The target is a DUF1902 domain-containing protein: MSVKNRLDRINPPYIVEVICDTENNETWWVGTCDKLRLATEGQTYEELQQRVWEIAPEMHELQGYGKESDNIRISFIQTESHHEHQRLEM

The starting antibody Fv, numbered sequentially along each chain, is: VH: QVQLQQSGPRLVRPSQTLSLTCAISGDSISESIFAWSWIRQSPSRGLEWLGRTFAPYSGWSDYAVSVKSRITVNPDTSRNQFTLQLNSVTPEDTALYYCARQRGGQFRYGNLFDYWGQGTLVTVSS VL: QSALTQPASVSGSPGQSITISCTGTSSDVGNLRGVSWYQQHPDKAPKVLLYEDSKRASGVSSRFSGSKSGNTASLTISGLQAEDQADYHCSSALNGIQVVFGGGTKLTVL

All structures and binding outcomes here are computed, not measured.

The first mutant carries heavy-chain G104P in CDR-H3, where glycine only grazes target Ala39 and Glu41. We would expect binding on par with the starting design's, and the edit is not kept. Proline rests on target Ala39 and contacts form elsewhere, but light-chain Gly96 loses its backbone hydrogen bond to target Glu58, possibly offsetting the gains.

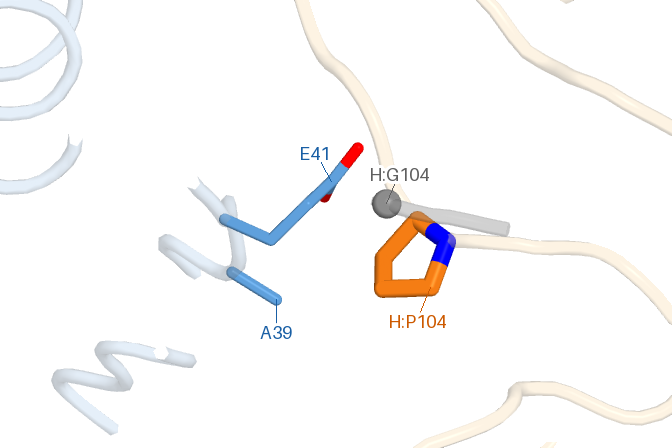
Heavy-chain G104P beside target Ala39 and Glu41, with the old residue gray, the new one orange and the target's residues blue. Only one of the repeated predictions is pictured each time, with dashes for its possible hydrogen bonds; the text counts only contacts that most of the models share.

Heavy-chain Y57F/G59A alters CDR-H2, where Tyr57 lies against target Ile19 and Thr32, and Gly59 brushes target Asp34. According to the prediction, the pair makes the binder no better or worse at holding the target, and it is set aside. Neither new residue keeps a steady contact, suggesting that the tyrosine's packing is dispensable.

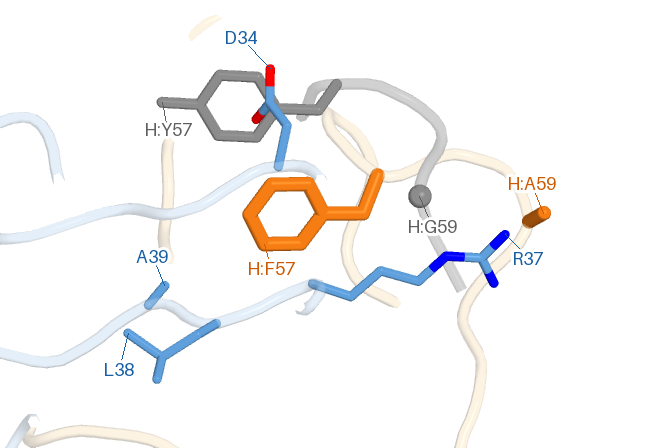
Heavy-chain Y57F/G59A near target Asp34, Arg37, Leu38 and Ala39, with the old binder overlaid on the new pose.

Heavy-chain A35Y/Y57K replaces the same tyrosine along with CDR-H1 Ala35, which has no lasting target contact. As modeled, the pair appears to enhance binding, and this mutant becomes the best design so far. Tyr35 reaches target Ala39, while Lys57 forms a salt bridge with target Glu17. Added packing and charge pairing may both help, but their effects cannot be separated.

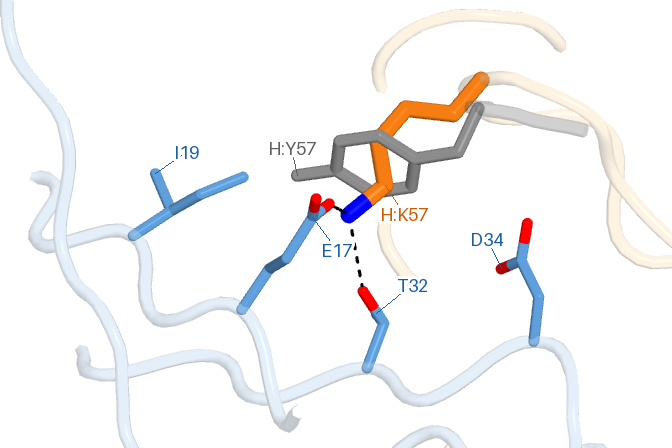
Heavy-chain Y57K with target Glu17, Ile19, Thr32 and Asp34.

Heavy-chain F54N/G59I changes CDR-H2 Phe54, which covers target Thr32 and Ala39, and the glycine beside target Asp34. Following these edits, the binder is predicted to bind less tightly, and both are dropped. Neither replacement engages the target steadily, and heavy-chain Trp60 loses target Leu38 and Ala39. Reduced aromatic packing on the target's strands is a plausible cause.

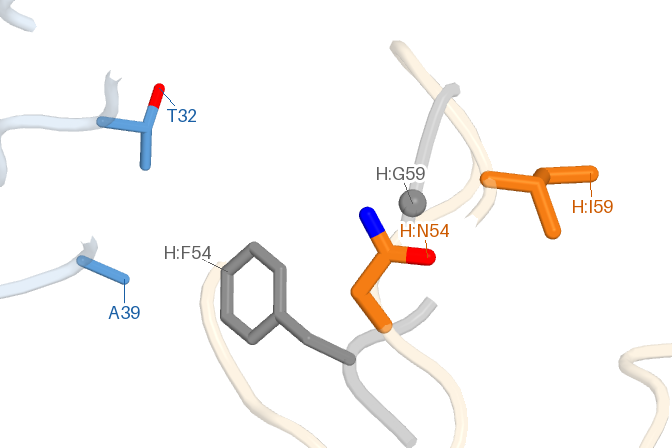
Heavy-chain F54N/G59I with target Thr32 and Ala39.

Heavy-chain Q106H replaces a CDR-H3 glutamine that hydrogen-bonds to the backbone of target Arg37 and touches target Ile55. Expected binding matches that of the best design so far, so glutamine stays. Histidine contacts target Leu38 and Ile55 and bonds to the backbone of target Ala39, apparently filling a similar role.

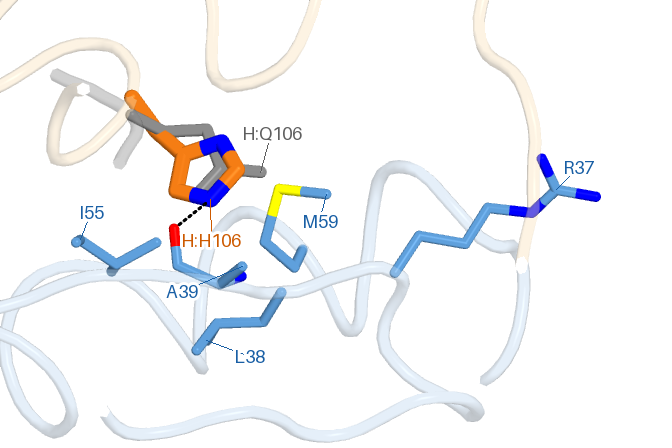
Heavy-chain Q106H with target Arg37, Leu38, Ala39 and Ile55.

Heavy-chain G104P is next tested on the A35Y/Y57K background, where glycine still only skims target Ala39 and Glu41. The prediction makes this binder better at holding the target, and the edit is carried forward. Proline now lies along target Ala39, Thr40 and Glu41. Its rigid ring may fit this strand and steady the loop, although its earlier neutral result suggests that the benefit depends on the surrounding residues.

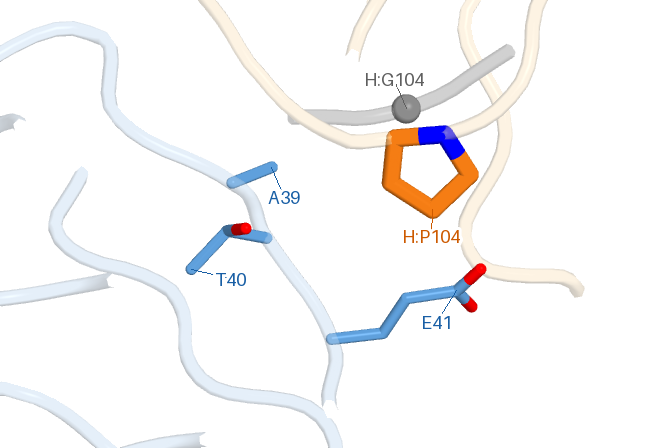
Heavy-chain G104P with target Ala39, Thr40 and Glu41.

Heavy-chain P104G/G105H removes that proline from the strand and replaces Gly105, which shares a backbone-to-backbone hydrogen bond with target Ala39. In the model, the pair appears to impair binding and is discarded. His105 hydrogen-bonds to target Glu41 and Arg51, but this seems not to repay the loss of the proline's packing and the backbone bond.

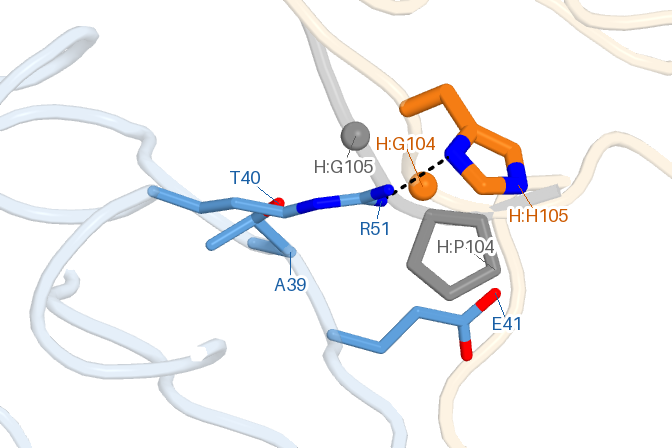
Heavy-chain P104G/G105H with target Ala39, Thr40, Glu41 and Arg51.

Heavy-chain W60H/Y109W changes two aromatics. Trp60 in CDR-H2 spans target Asp34, Arg37, Leu38 and Ala39, while Tyr109 in CDR-H3 meets target Arg51 and Glu54, hydrogen-bonding to the latter. With these edits, the binder is predicted to bind far less tightly, and neither is kept. Trp109 adds target Ile55 but loses the hydrogen bond, and His60 retains only target Asp34. The smaller ring at heavy-chain position 60 may cover the strand poorly, though either edit could be responsible.

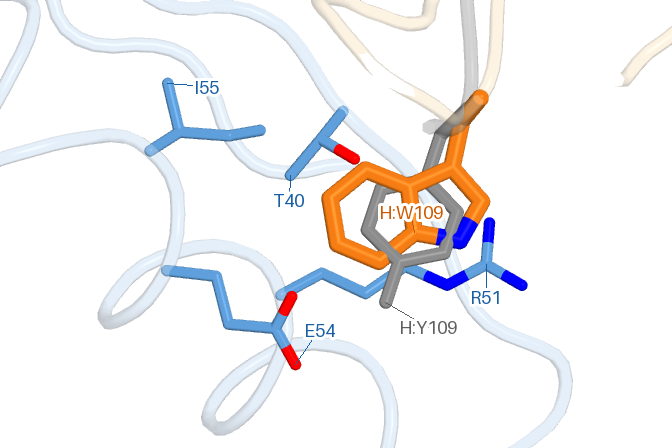
Heavy-chain Y109W with target Thr40, Arg51, Glu54 and Ile55.

Heavy-chain R103N replaces the CDR-H3 arginine that forms a salt bridge with target Glu41. We would expect much weaker binding than for the best design so far, and arginine stays. The short, neutral asparagine scarcely reaches the glutamate, the pose shifts, and heavy-chain Gly105 and Tyr109 lose their hydrogen bonds to the target. The salt bridge probably anchors the loop.

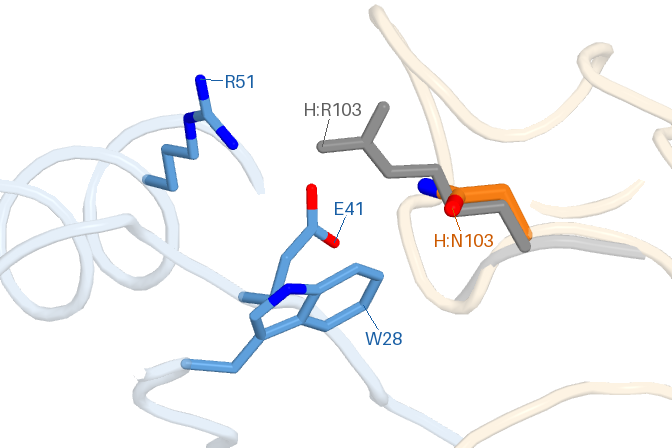
Heavy-chain R103N with target Trp28, Glu41 and Arg51.

Heavy-chain W60H/F107Y changes the tryptophan spanning target Asp34 and Arg37 to Ala39, together with CDR-H3 Phe107, which sits against target Ile55 and Glu58. According to the prediction, the binder becomes far worse at holding the target, and the pair is dropped. No reliable pose emerges, so contacts cannot explain the result. Both mutants containing W60H fare badly, which casts suspicion on that edit without isolating it.

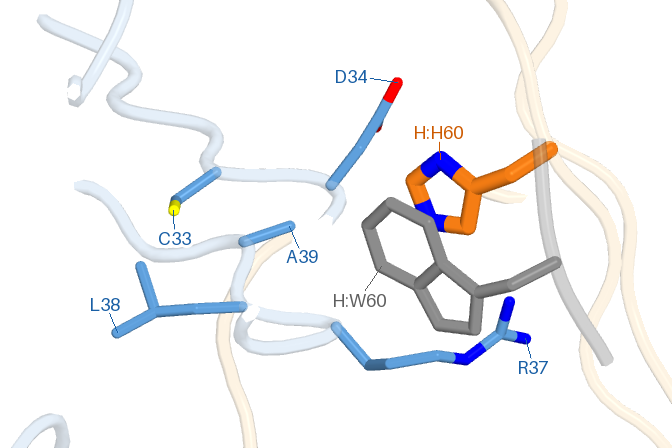
Heavy-chain W60H with target Asp34, Arg37, Leu38 and Ala39.

Heavy-chain S58H replaces a CDR-H2 serine that hydrogen-bonds to target Asp34. The modeled edit appears to leave binding unaffected and is not adopted. Histidine makes only glancing contact with the aspartate, so the hydrogen bond probably contributes little.

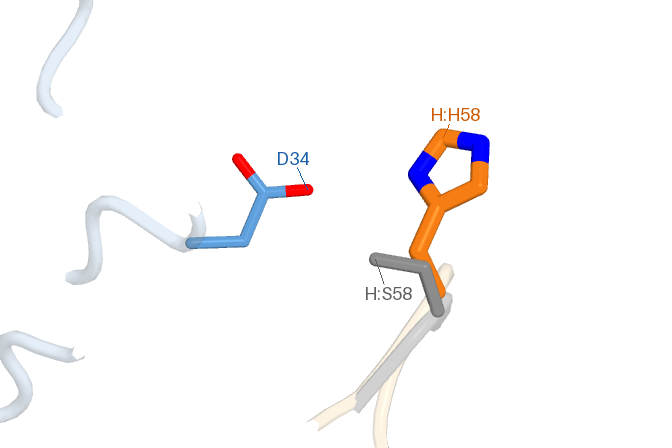
Heavy-chain S58H with target Asp34.

Heavy-chain R103Y puts an aromatic ring in place of the arginine paired with target Glu41. After this edit, the binder is expected to bind less tightly, so arginine is retained. Tyrosine leans on target Trp28, but the salt bridge disappears and heavy-chain Tyr109 loses target Glu54. Both neutral replacements thus point to a need for positive charge here.

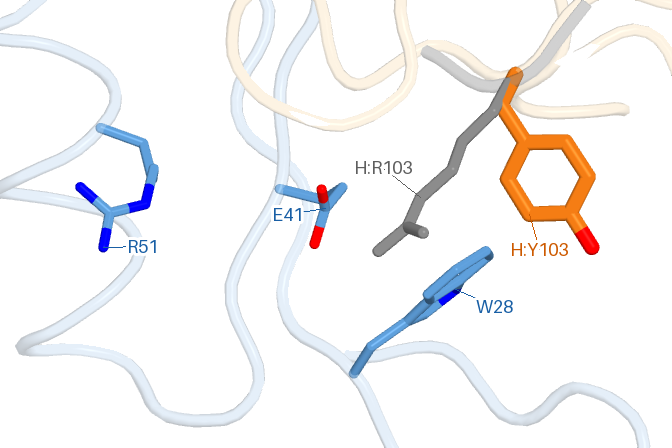
Heavy-chain R103Y with target Trp28, Glu41 and Arg51.

Heavy-chain I33Y changes a CDR-H1 isoleucine that touches target Val30. For this mutant we would expect stronger binding, and it becomes the best design so far. Tyrosine keeps that contact and extends to target Ile19 and Thr32, probably burying more of this largely nonpolar strand surface.

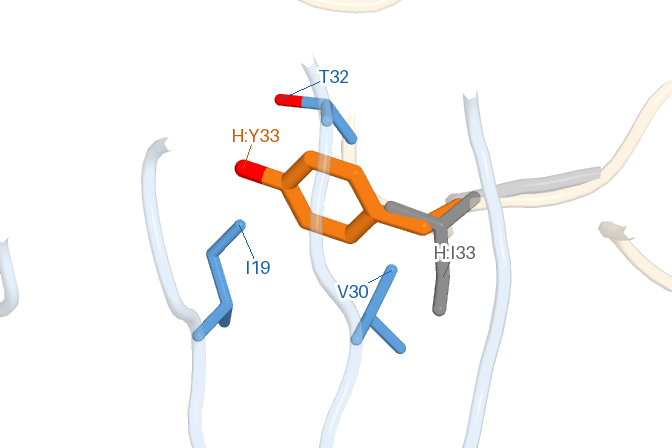
Heavy-chain I33Y with target Ile19, Val30 and Thr32.

Heavy-chain S58R revisits the serine bonded to target Asp34. The prediction leaves the binder no better or worse at holding the target, and serine stays. Arginine forms a salt bridge with the aspartate, but the cost of desolvating and ordering its long side chain may cancel the gain.

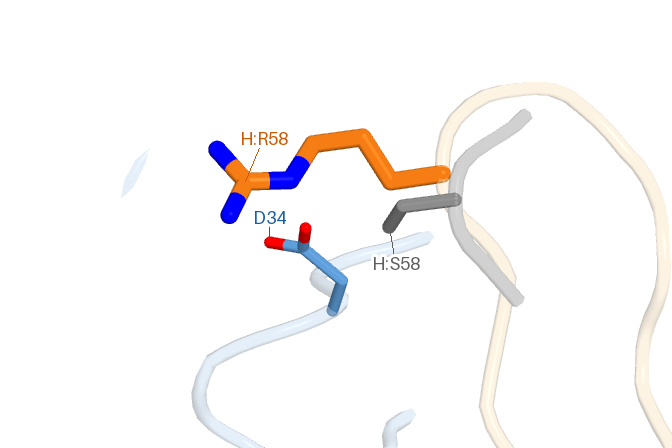
Heavy-chain S58R with target Asp34.

Heavy-chain F54Y/R108Y alters the phenylalanine on target Thr32 and Ala39 and the CDR-H3 arginine salt-bridged to target Glu54. As modeled, the pair appears to impair binding severely and is rejected. Tyr54 hardly meets the strands, and Tyr108 has no stable target contact. A poorly accommodated hydroxyl, the lost charge pair or both could account for this.

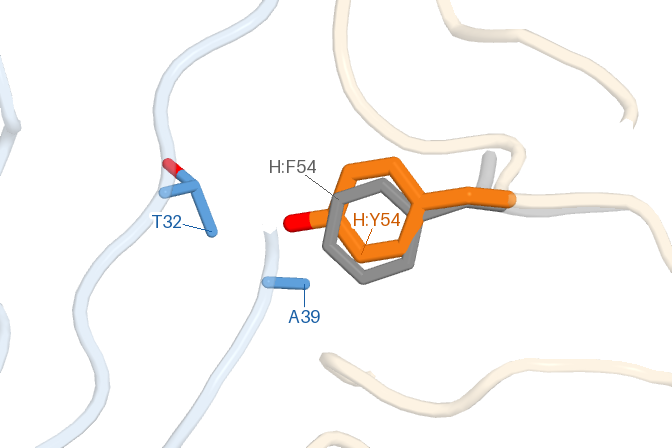
Heavy-chain F54Y with target Thr32 and Ala39.

Heavy-chain Y109F removes the hydroxyl from a tyrosine that contacts target Arg51, Glu54 and Ile55 and hydrogen-bonds to that glutamate. Following the edit, the binder is predicted to bind about as tightly as the best design so far, which is retained. Phenylalanine keeps only target Arg51, suggesting that a ring against this residue is sufficient.

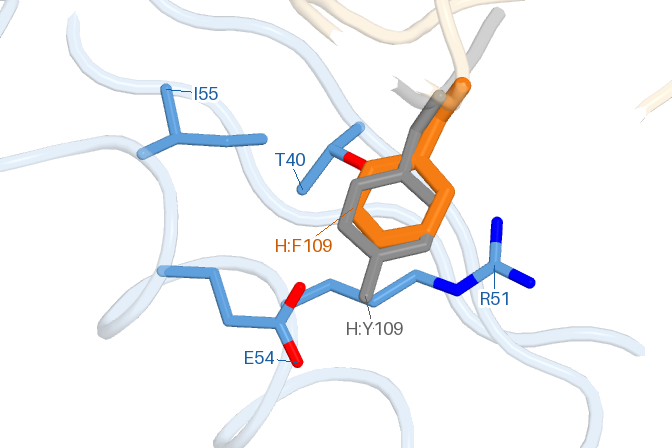
Heavy-chain Y109F with target Thr40, Arg51, Glu54 and Ile55.

The best design overall carries heavy-chain I33Y/A35Y/Y57K/G104P. Its interface is confidently modeled, and its predicted binding is far stronger than the starting design's.

Its sequence is: VH: QVQLQQSGPRLVRPSQTLSLTCAISGDSISESYFYWSWIRQSPSRGLEWLGRTFAPKSGWSDYAVSVKSRITVNPDTSRNQFTLQLNSVTPEDTALYYCARQRPGQFRYGNLFDYWGQGTLVTVSS VL: QSALTQPASVSGSPGQSITISCTGTSSDVGNLRGVSWYQQHPDKAPKVLLYEDSKRASGVSSRFSGSKSGNTASLTISGLQAEDQADYHCSSALNGIQVVFGGGTKLTVL

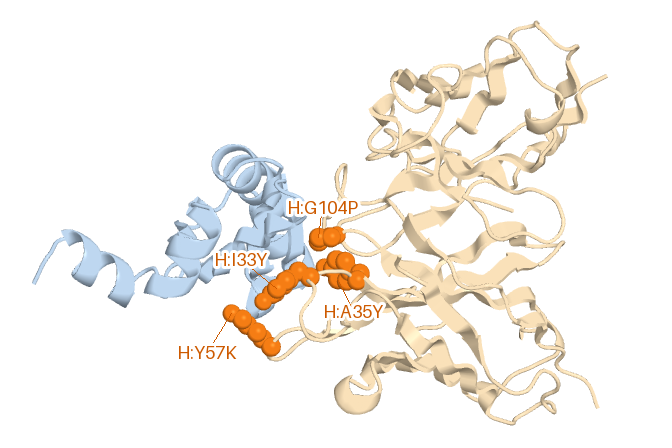
The final complex, with the target pale blue, the binder pale orange and side chains that differ from the start as orange spheres.

Against this target, the predictions favor broad ring packing on the strands. Heavy-chain Tyr33 covers target Ile19, Val30 and Thr32, while heavy-chain Tyr35, Phe54, Trp60 and Pro104 gather around target Ala39. Of these rings, only Tyr33 and Pro104 are supported by single edits, and the proline only once A35Y/Y57K is present.

They also favor positive charge opposite the target's glutamates, most clearly heavy-chain Arg103 at target Glu41 and, less certainly, heavy-chain Lys57 and Arg108 at target Glu17 and Glu54. Along the target's helical surface, heavy-chain Phe107 and Tyr109 supply aromatic packing, beside untested contacts from light-chain Arg33 to target Glu58 and light-chain Ile97 to target Leu62.

In the heavy chain, position 58 tolerates histidine or arginine, 106 histidine and 109 phenylalanine. The predictions disfavor neutral replacements for heavy-chain Arg103 and, on the evidence of paired edits, caution against changing heavy-chain Phe54 or Arg108, shrinking Trp60 or adding a side chain at Gly105.